# Side-chain replacements in a minibinder against Endonuclease III

Endonuclease III is a DNA repair enzyme that removes oxidized pyrimidines. The site examined here brought together its N-terminal segment, a loop farther along the chain, and the glutamate-rich helix following that loop.

Target sequence: MSSYLREVLLEIYRGLYYHFGPQHWWPAESPFEVCVGAILTQNTNWRNVERAIENLKTRGFLSPEALHRLSVEELAGLIRPAGYFRIKAQRLKAFVDFLVSRYEGELSALAEKETDEIRKELLSIKGIGPETADSILLYALERPVFVVDAYTKRILLRHGLTTEEAGYDELQELFMKSLPRDTQLYNEYHALLVACGKHYCLSRKPRCSSSEKNSCPLVRVMT

Starting binder, three helices in 63 residues: MTPEEMQATTARIRQLVRRLNDPASSRAEFEAALREVFGLIKAAPASSDRKRLVRRLVDFFAE

A model of the two together, with the target as the first chain:
């Protein structure tokens, strides 16, 4: 593996970390709450996810068994704040039904399997894609799997480290084959890329070299 | 892209990946090789060819 590719990826990490500090991501009281959040966060902001999760918590529904008993319609009503709540209810029910039927509702039983096997099973659930599956693996099950999202791709494209044709798997392999296999590193790096994408590397008007105090921390990386 | 063009482009990418992985390469040589790899991929006219070349690039890095 190229020493310069690893050095560039670490240079990005250090620049982001010095600028943003530790992100303390994912804020949840249980691994199951992380799984629910990962499904609900699709195409919405985190505040909306927090509101939906609070609705579930206050009514005692934040458990595999309780969600399994709800109809899709009842669940959709409870998670309405997350937006796209009908399709998200279907996806959440599919996940919960999988967990109940195959693992008696126990994430710990699922976690006994090898990481690749867990990933394959998660990807088999309708509406669960690689980003959601890998978020569950990294943040709920603490497996060293790098999570890729649109922020990651946009930042790497703008810095000449990938091409438009690279898919999720190719981007994930870039990180995982270049960096140490370290869960905390992957956790923090993904969170920092999100922060950079939200505050600087905007899709339409990136804030690369505005003022000295508003310049992107990556402005000098492989430009 | 003809099969012959694909084979030649793949061979060039493999050669460039060896340079990217060479610890004796300078930062400038690394950056130039990476730009050339992406230029070769971008030059492929069909999206399916470009995606195939990206997959091969990633595989060669894994070697």
């Amino acid at each position: 593996m190229s020493s310069y590719l690893r050095e560039v990826l670490l240079e990005i990490y250090r620049g982001l970390y010095y600028h943003f500090g530790p992100q303390h991501w994912w804020p949840a009281e249980s691994p199951f709450e992380v799984c629910v959040g990962a499904i609900l966060t699709q195409n919405t902001n985190w505040r909306n996810v927090e509101r939906a999760i609070e609705n579930l918590k206050t009514r005692g529904f934040l458990s595999p068994e309780a969600l399994h008993r709800l109809s899709v319609e009842e669940l959709a009503g409870l998670i309405r704040p997350a937006g796209y709540f009908r399709i998200k209810a279907q996806r959440l029910k599919a996940f919960v039904d999988f967990l109940v039927s195959r693992y008696e509702g126990e994430l710990s039983a699922l976690a006994e399997k090898e990481t690749d096997e867990i990933r394959k099973e998660l990807l088999s659930i309708k509406g669960i894609g690689p980003e959601t599956a890998d978020s569950i693996l990294l943040y709920a099950l603490e497996r060293p799997v790098f999570v890729v999202d649109a922020y990651t791709k946009r930042i790497l494209l703008r810095h000449g480290l990938t091409t438009e044709e690279a898919g999720y798997d190719e981007l994930q392999e870039l990180f995982m084959k270049s960096l140490p296999r370290d869960t905390q590193l992957y956790n923090e790096y993904h969170a920092l890329l999100v922060a950079c994408g939200k505050h600087y590397c905007l899709s339409r008007k990136p804030r690369c070299s505005s003022s000295e105090k508003n310049s992107c921390p990556l402005v000098r990386v492989m430009t | 892209m003809t099969p012959e063009e694909m084979q030649a482009t793949t061979a060039r990418i493999r050669q460039l990946v060896r340079r990217l992985n060479d610890p004796a390469s300078s930062r400038a040589e690394f950056e130039a090789a990476l730009r050339e790899v992406f230029g070769l991929i971008k030059a492929a006219p069909a999206s399916s060819d470009r995606k195939r070349l990206v997959r091969r690039l990633v595989d060669f890095f894994a070697e």

Every complex was computationally modelled, and every binding outcome was predicted rather than measured. Each mutant was compared with the parent sequence, meaning the best design up to that point. Replacements always refer to the binder.

## p.Leu20His/p.Ser26Trp/p.Arg55His

In the parent sequence, the Leu20 backbone hydrogen-bonded to target Ser2, loop residue Ser26 grazed target Tyr4, and Arg55 in helix 3 formed salt bridges with target Glu170 and Glu173. The predicted affinity conferred by these replacements trailed far behind that of the parent sequence.

The mutant could not be placed reliably. Histidine is shorter than arginine and mostly uncharged, so lost salt bridges were a plausible cause, though any of the three replacements could have contributed.

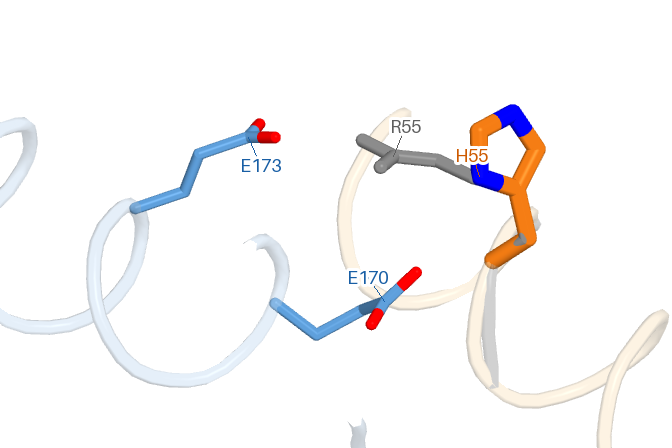
Binder p.Arg55His beside target Glu170 and Glu173, with the mutant laid onto the parent's pose, the old side chain gray, the new one orange and target residues blue. Only one of the repeated predictions is pictured each time, with dashes for its possible hydrogen bonds; the discussion ignores those that don't recur across predictions.

## p.Asn21Tyr/p.Arg27Ser

Binder Asn21, in helix 1, hydrogen-bonded to the backbone of target Ser2, while binder Arg27, in helix 2, lay against target Tyr4 and paired with target Glu11. This double replacement weakened predicted binding to the target.

No dependable pose emerged. Serine has neither arginine's reach nor its charge, and tyrosine probably could not reproduce asparagine's hydrogen bond, but the two effects were not separated.

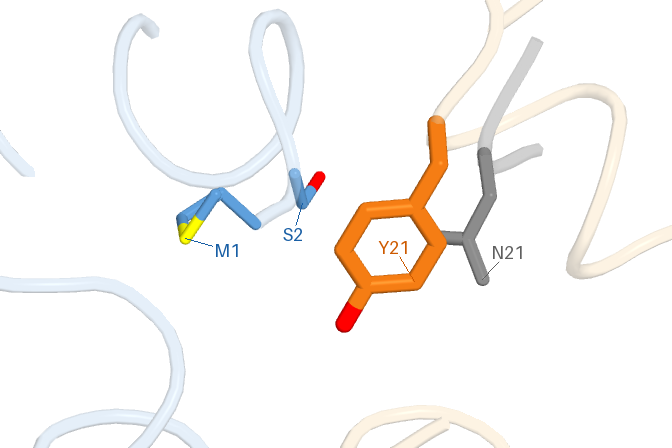
Binder p.Asn21Tyr with target Met1 and Ser2.

## p.Leu57Phe

Leu57, in binder helix 3, made no lasting contact with the target. Its replacement by phenylalanine appeared beneficial to predicted binding, and this mutant became the parent sequence.

Phe57 made no lasting contact either, so the gain had no direct explanation at the interface. The larger ring may have improved packing within the binder.

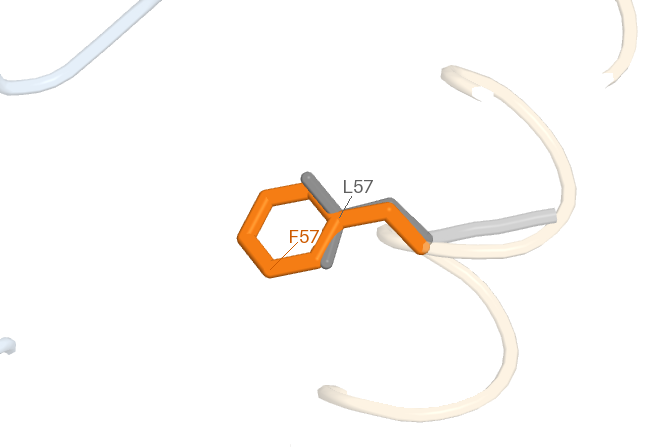
Binder p.Leu57Phe, with no target residue near enough to draw.

## p.Ser26Leu/p.Phe38Ser/p.Val54Asn

Binder Ser26 sat in the loop before helix 2. Within that helix, Phe38 covered target Leu161, Thr162 and Thr163, while Val54 of helix 3 rested on target Glu165, Ala166 and Glu170. With these replacements, the binder's modelled hold on the target loosened greatly.

The mutant's position was uncertain. Exchanging two nonpolar contact residues for small polar ones probably removed packing against the target loop, although no single replacement could be blamed.

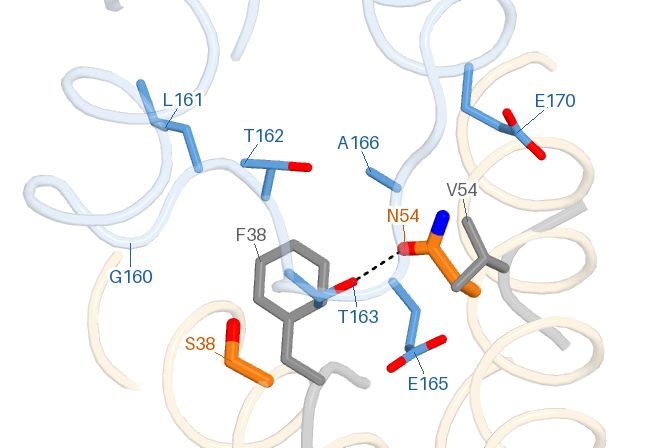
Binder p.Val54Asn and p.Phe38Ser with target Gly160 through Thr163, Glu165, Ala166 and Glu170.

## p.Phe38Gln/p.Arg50Tyr

Binder Phe38 lay across target Leu161 through Thr163, and Arg50 in binder helix 3 met target Glu165 through both packing and a salt bridge. Applied to the parent sequence, this pair disfavored predicted binding.

The binder adopted a different pose, in which neither new residue consistently touched the target. Losing a nonpolar contact and a charge pair together may have released it from the loop.

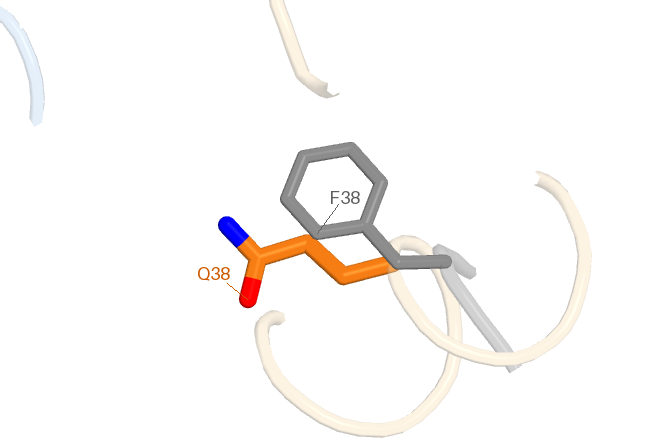
Binder p.Phe38Gln, with the old binder laid onto the new pose and no target residue near enough to draw.

## p.Arg27Phe/p.Val58Phe

Binder Arg27 paired with target Glu11, and Val58 in binder helix 3 nestled against target Glu170 and Glu173. The computed affinity conferred by the two phenylalanines fell far below that of the parent sequence.

No trustworthy complex was obtained. One ring could not supply the salt bridge, and the other may have been too bulky for valine's place.

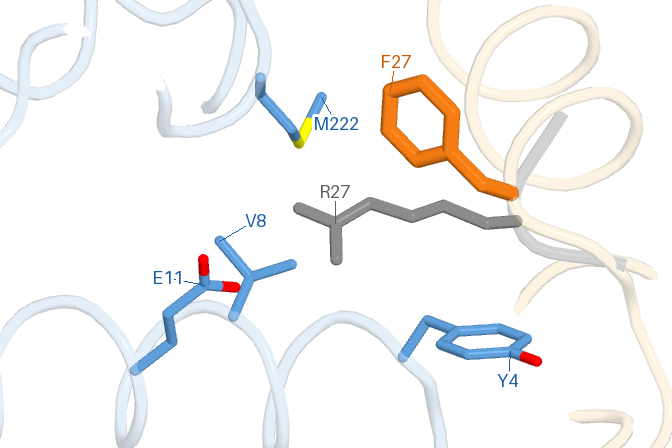
Binder p.Arg27Phe near target Tyr4, Val8, Glu11 and Met222, with the mutant laid onto the parent's pose.

## p.Phe38Met

This mutant changed only binder Phe38, the ring over target Leu161, Thr162 and Thr163. The aromatic-to-methionine replacement weakened predicted binding.

Met38 reached both threonines but no longer target Leu161, while binder Ile41 and Lys42 gained contact with target Thr163. In this background, the flexible side chain apparently covered the loop less well than the ring had.

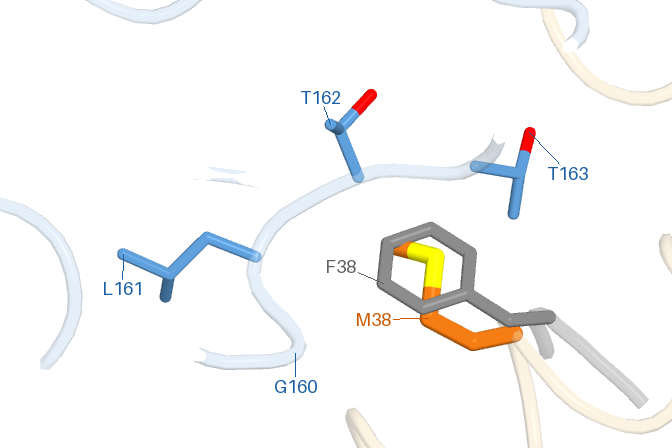
Binder p.Phe38Met with target Gly160, Leu161, Thr162 and Thr163.

## p.Arg27Gly/p.Phe30Val

In binder helix 2, Arg27 bridged to target Glu11, and Phe30, one turn along, leaned on target Tyr4 and Leu5. These replacements appeared strongly detrimental to predicted binding.

Gly27 only brushed target Tyr4, and Val30 kept that tyrosine but lost target Leu5. Binder Leu34 left target Leu161, while binder Ile41 picked up target Glu165. The missing charge, reduced packing and glycine's tendency to destabilize helices could all have mattered.

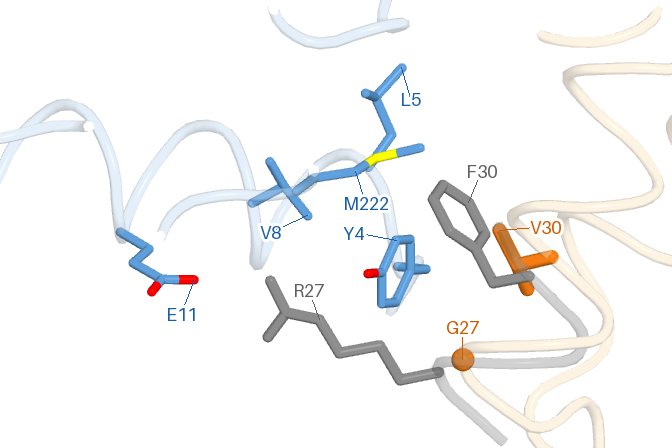
Binder p.Arg27Gly/p.Phe30Val with target Tyr4, Leu5, Val8, Glu11 and Met222.

## p.Phe61Ile

Phe61, near the end of binder helix 3, touched target Leu5 and Leu174. With isoleucine there, the binder's modelled hold was about unchanged, and the parent sequence was retained.

Ile61 kept only the contact with target Leu5, and binder Arg55 now lay near the like-charged target Lys177. A smaller hydrophobic side chain seemed sufficient here.

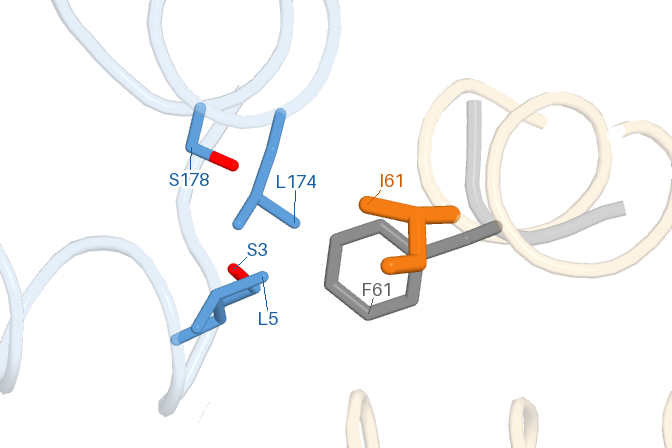
Binder p.Phe61Ile with target Ser3, Leu5, Leu174 and Ser178.

## p.Ala62Gly

Ala62, the binder's penultimate residue, rested against target Lys177. Applied to the parent sequence, glycine was roughly binding-neutral in the prediction and was not adopted.

Gly62 scarcely reached target Lys177, which again lay near binder Arg55. The alanine methyl group apparently contributed little, and glycine is often tolerated at a helix end.

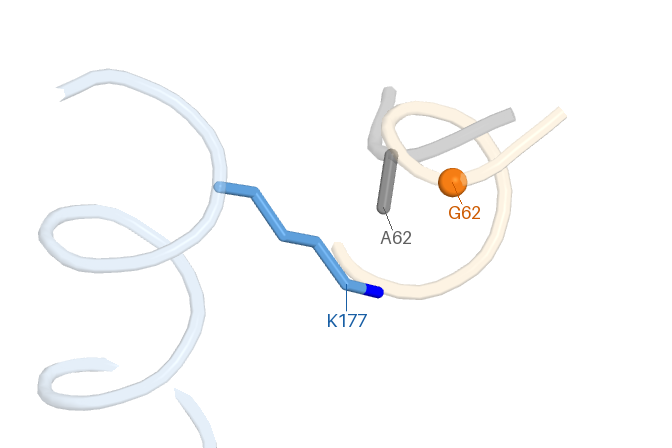
Binder p.Ala62Gly with target Lys177.

## p.Arg27Tyr

Here binder Arg27, the salt-bridge partner of target Glu11, was replaced alone. The predicted affinity conferred by tyrosine trailed that of the parent sequence by a wide margin.

The mutant had no reliable pose. Tyrosine offers bulk and a hydroxyl but no positive charge, which suggested that the salt bridge mattered. The losses in mutants carrying serine, phenylalanine or glycine here fitted that reading.

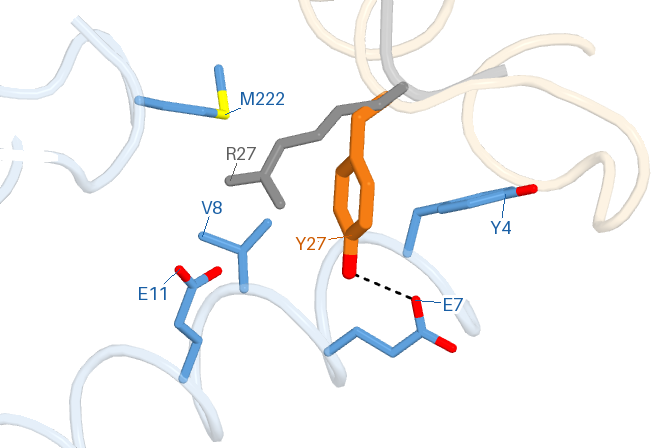
Binder p.Arg27Tyr with target Tyr4, Glu7, Val8, Glu11 and Met222.

## p.Arg55Asn

Binder Arg55 engaged both Glu170 and Glu173 on the target helix. This single replacement greatly weakened predicted binding to the target.

The complex could not be modelled with confidence. Short, neutral asparagine presumably could not bridge two carboxylates as arginine had, an explanation that also fitted the earlier histidine-containing mutant.

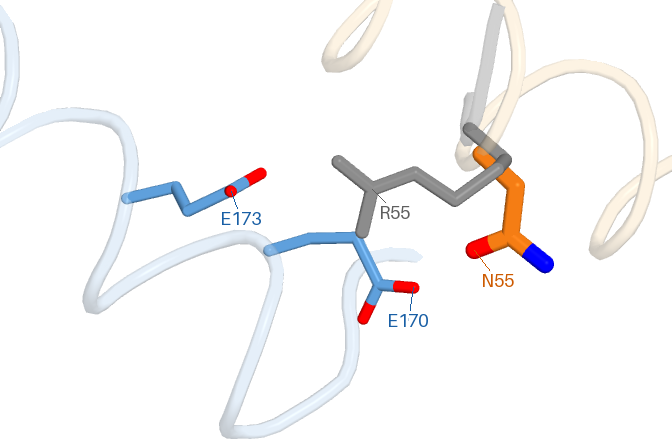
Binder p.Arg55Asn with target Glu170 and Glu173.

## p.Phe30Tyr/p.Phe38Met/p.Phe61Ala

Three binder rings were replaced: Phe30 on target Tyr4 and Leu5, Phe38 on target Leu161 through Thr163, and Phe61 on target Leu5 and Leu174. The combination appeared beneficial to predicted binding and joined p.Leu57Phe in the parent sequence.

Tyr30 touched target Tyr4, Met38 covered all three loop residues, and Ala61 merely grazed target Leu5. Binder Leu20 now packed against target Tyr4 and shared a backbone-to-backbone hydrogen bond with it, while binder Leu34 traded target Leu161 for Leu5.

The binder may have settled more snugly against the target's N-terminal segment, but no one replacement could take the credit. Since p.Phe38Met alone had been unfavorable, its cost either depended on its neighbors or was outweighed here.

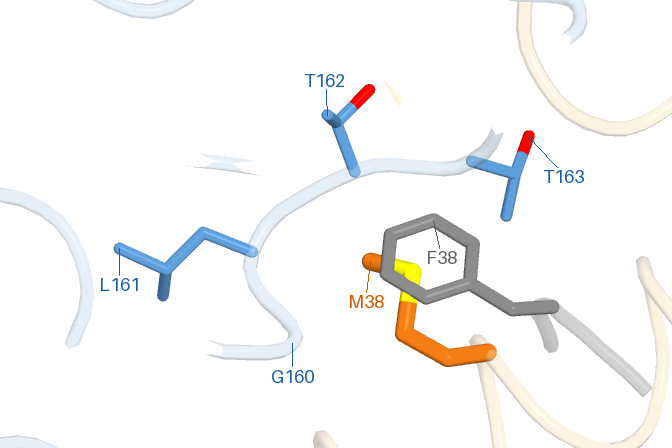
Binder p.Phe38Met in the triple mutant, with target Gly160 through Thr163.

## p.Ala61Ile/p.Ala62Gly

Binder Ala61 hardly reached target Leu5, and binder Ala62 lay against target Lys177. With both replaced, the binder's modelled hold tightened, and this mutant became the parent sequence.

Ile61 contacted target Leu5 and Lys177, Gly62 skimmed that lysine, and the backbone of binder Val58 gained a hydrogen bond to it. Binder Glu31 lost contact with target Met222, as did binder Phe57 with target Leu5, which it had touched in the preceding parent.

Isoleucine and glycine had each been about neutral earlier, but isoleucine had then displaced phenylalanine. Succeeding alanine, it plausibly restored hydrophobic packing, although glycine's share remained unknown.

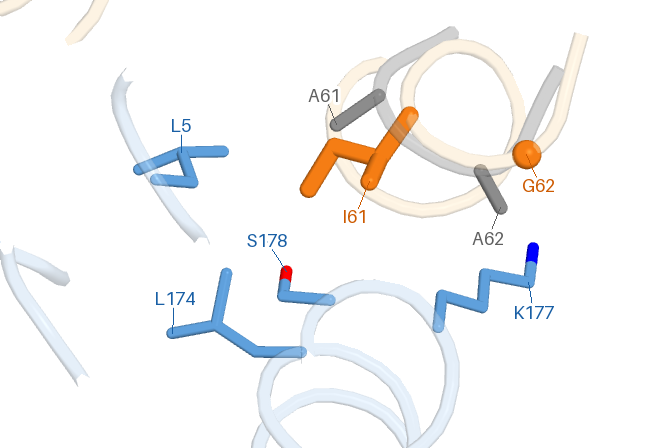
Binder p.Ala61Ile/p.Ala62Gly with target Leu5, Leu174, Lys177 and Ser178.

## p.Val58Ala

Binder Val58 sat against target Glu170 and Glu173, with its backbone hydrogen-bonded to target Lys177. Applied to the parent sequence, alanine strongly disfavored predicted binding.

Ala58 preserved the hydrogen bond and the contact with target Glu170 but lost target Glu173. Glutamates have nonpolar stems, and valine's two extra methyl groups probably filled space against them, perhaps also supporting the salt bridges of binder Arg55.

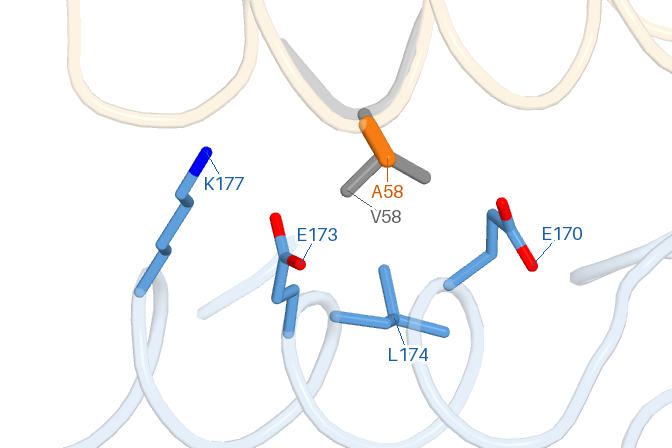
Binder p.Val58Ala with target Glu170, Glu173, Leu174 and Lys177.

## The resulting design and the target's preferences

The best design carried p.Phe30Tyr/p.Phe38Met/p.Leu57Phe/p.Phe61Ile/p.Ala62Gly relative to the start. It was predicted to bind far better than the starting binder, through a confidently modelled interface.

Final binder sequence: MTPEEMQATTARIRQLVRRLNDPASSRAEYEAALREVMGLIKAAPASSDRKRLVRRFVDFIGE

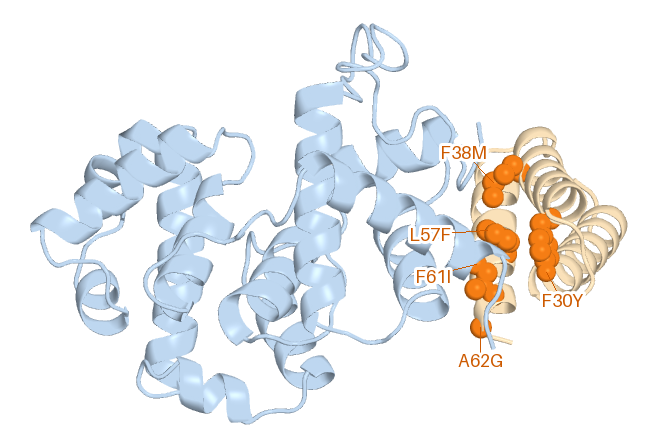
The final complex, with the target pale blue, the binder pale orange and side chains differing from the start as orange spheres.

The predictions favored long, positive side chains at two binder positions: Arg27 facing target Glu11, and Arg55 facing target Glu170 and Glu173. Beside the latter, they favored valine at binder position 58, where alanine was apparently too small. Binder Arg50 and Val54 lay against target Glu165, though neither was tested alone.

Elsewhere they favored largely nonpolar packing: binder Leu20 and Tyr30 on target Tyr4, binder Leu34 and Ile61 on target Leu5, and a large hydrophobic residue at binder position 38 spanning target Leu161 through Thr163. Methionine served there only in combination with other replacements. Phenylalanine was preferred to leucine at binder position 57, while position 62 tolerated glycine.

The predictions argued against neutralizing binder Arg27 or Arg55 and against shrinking binder Val58. Less directly, since the evidence came from combined replacements, they also argued against polar residues at binder positions 38 and 54, a small residue at 30, and a bulky ring at 58.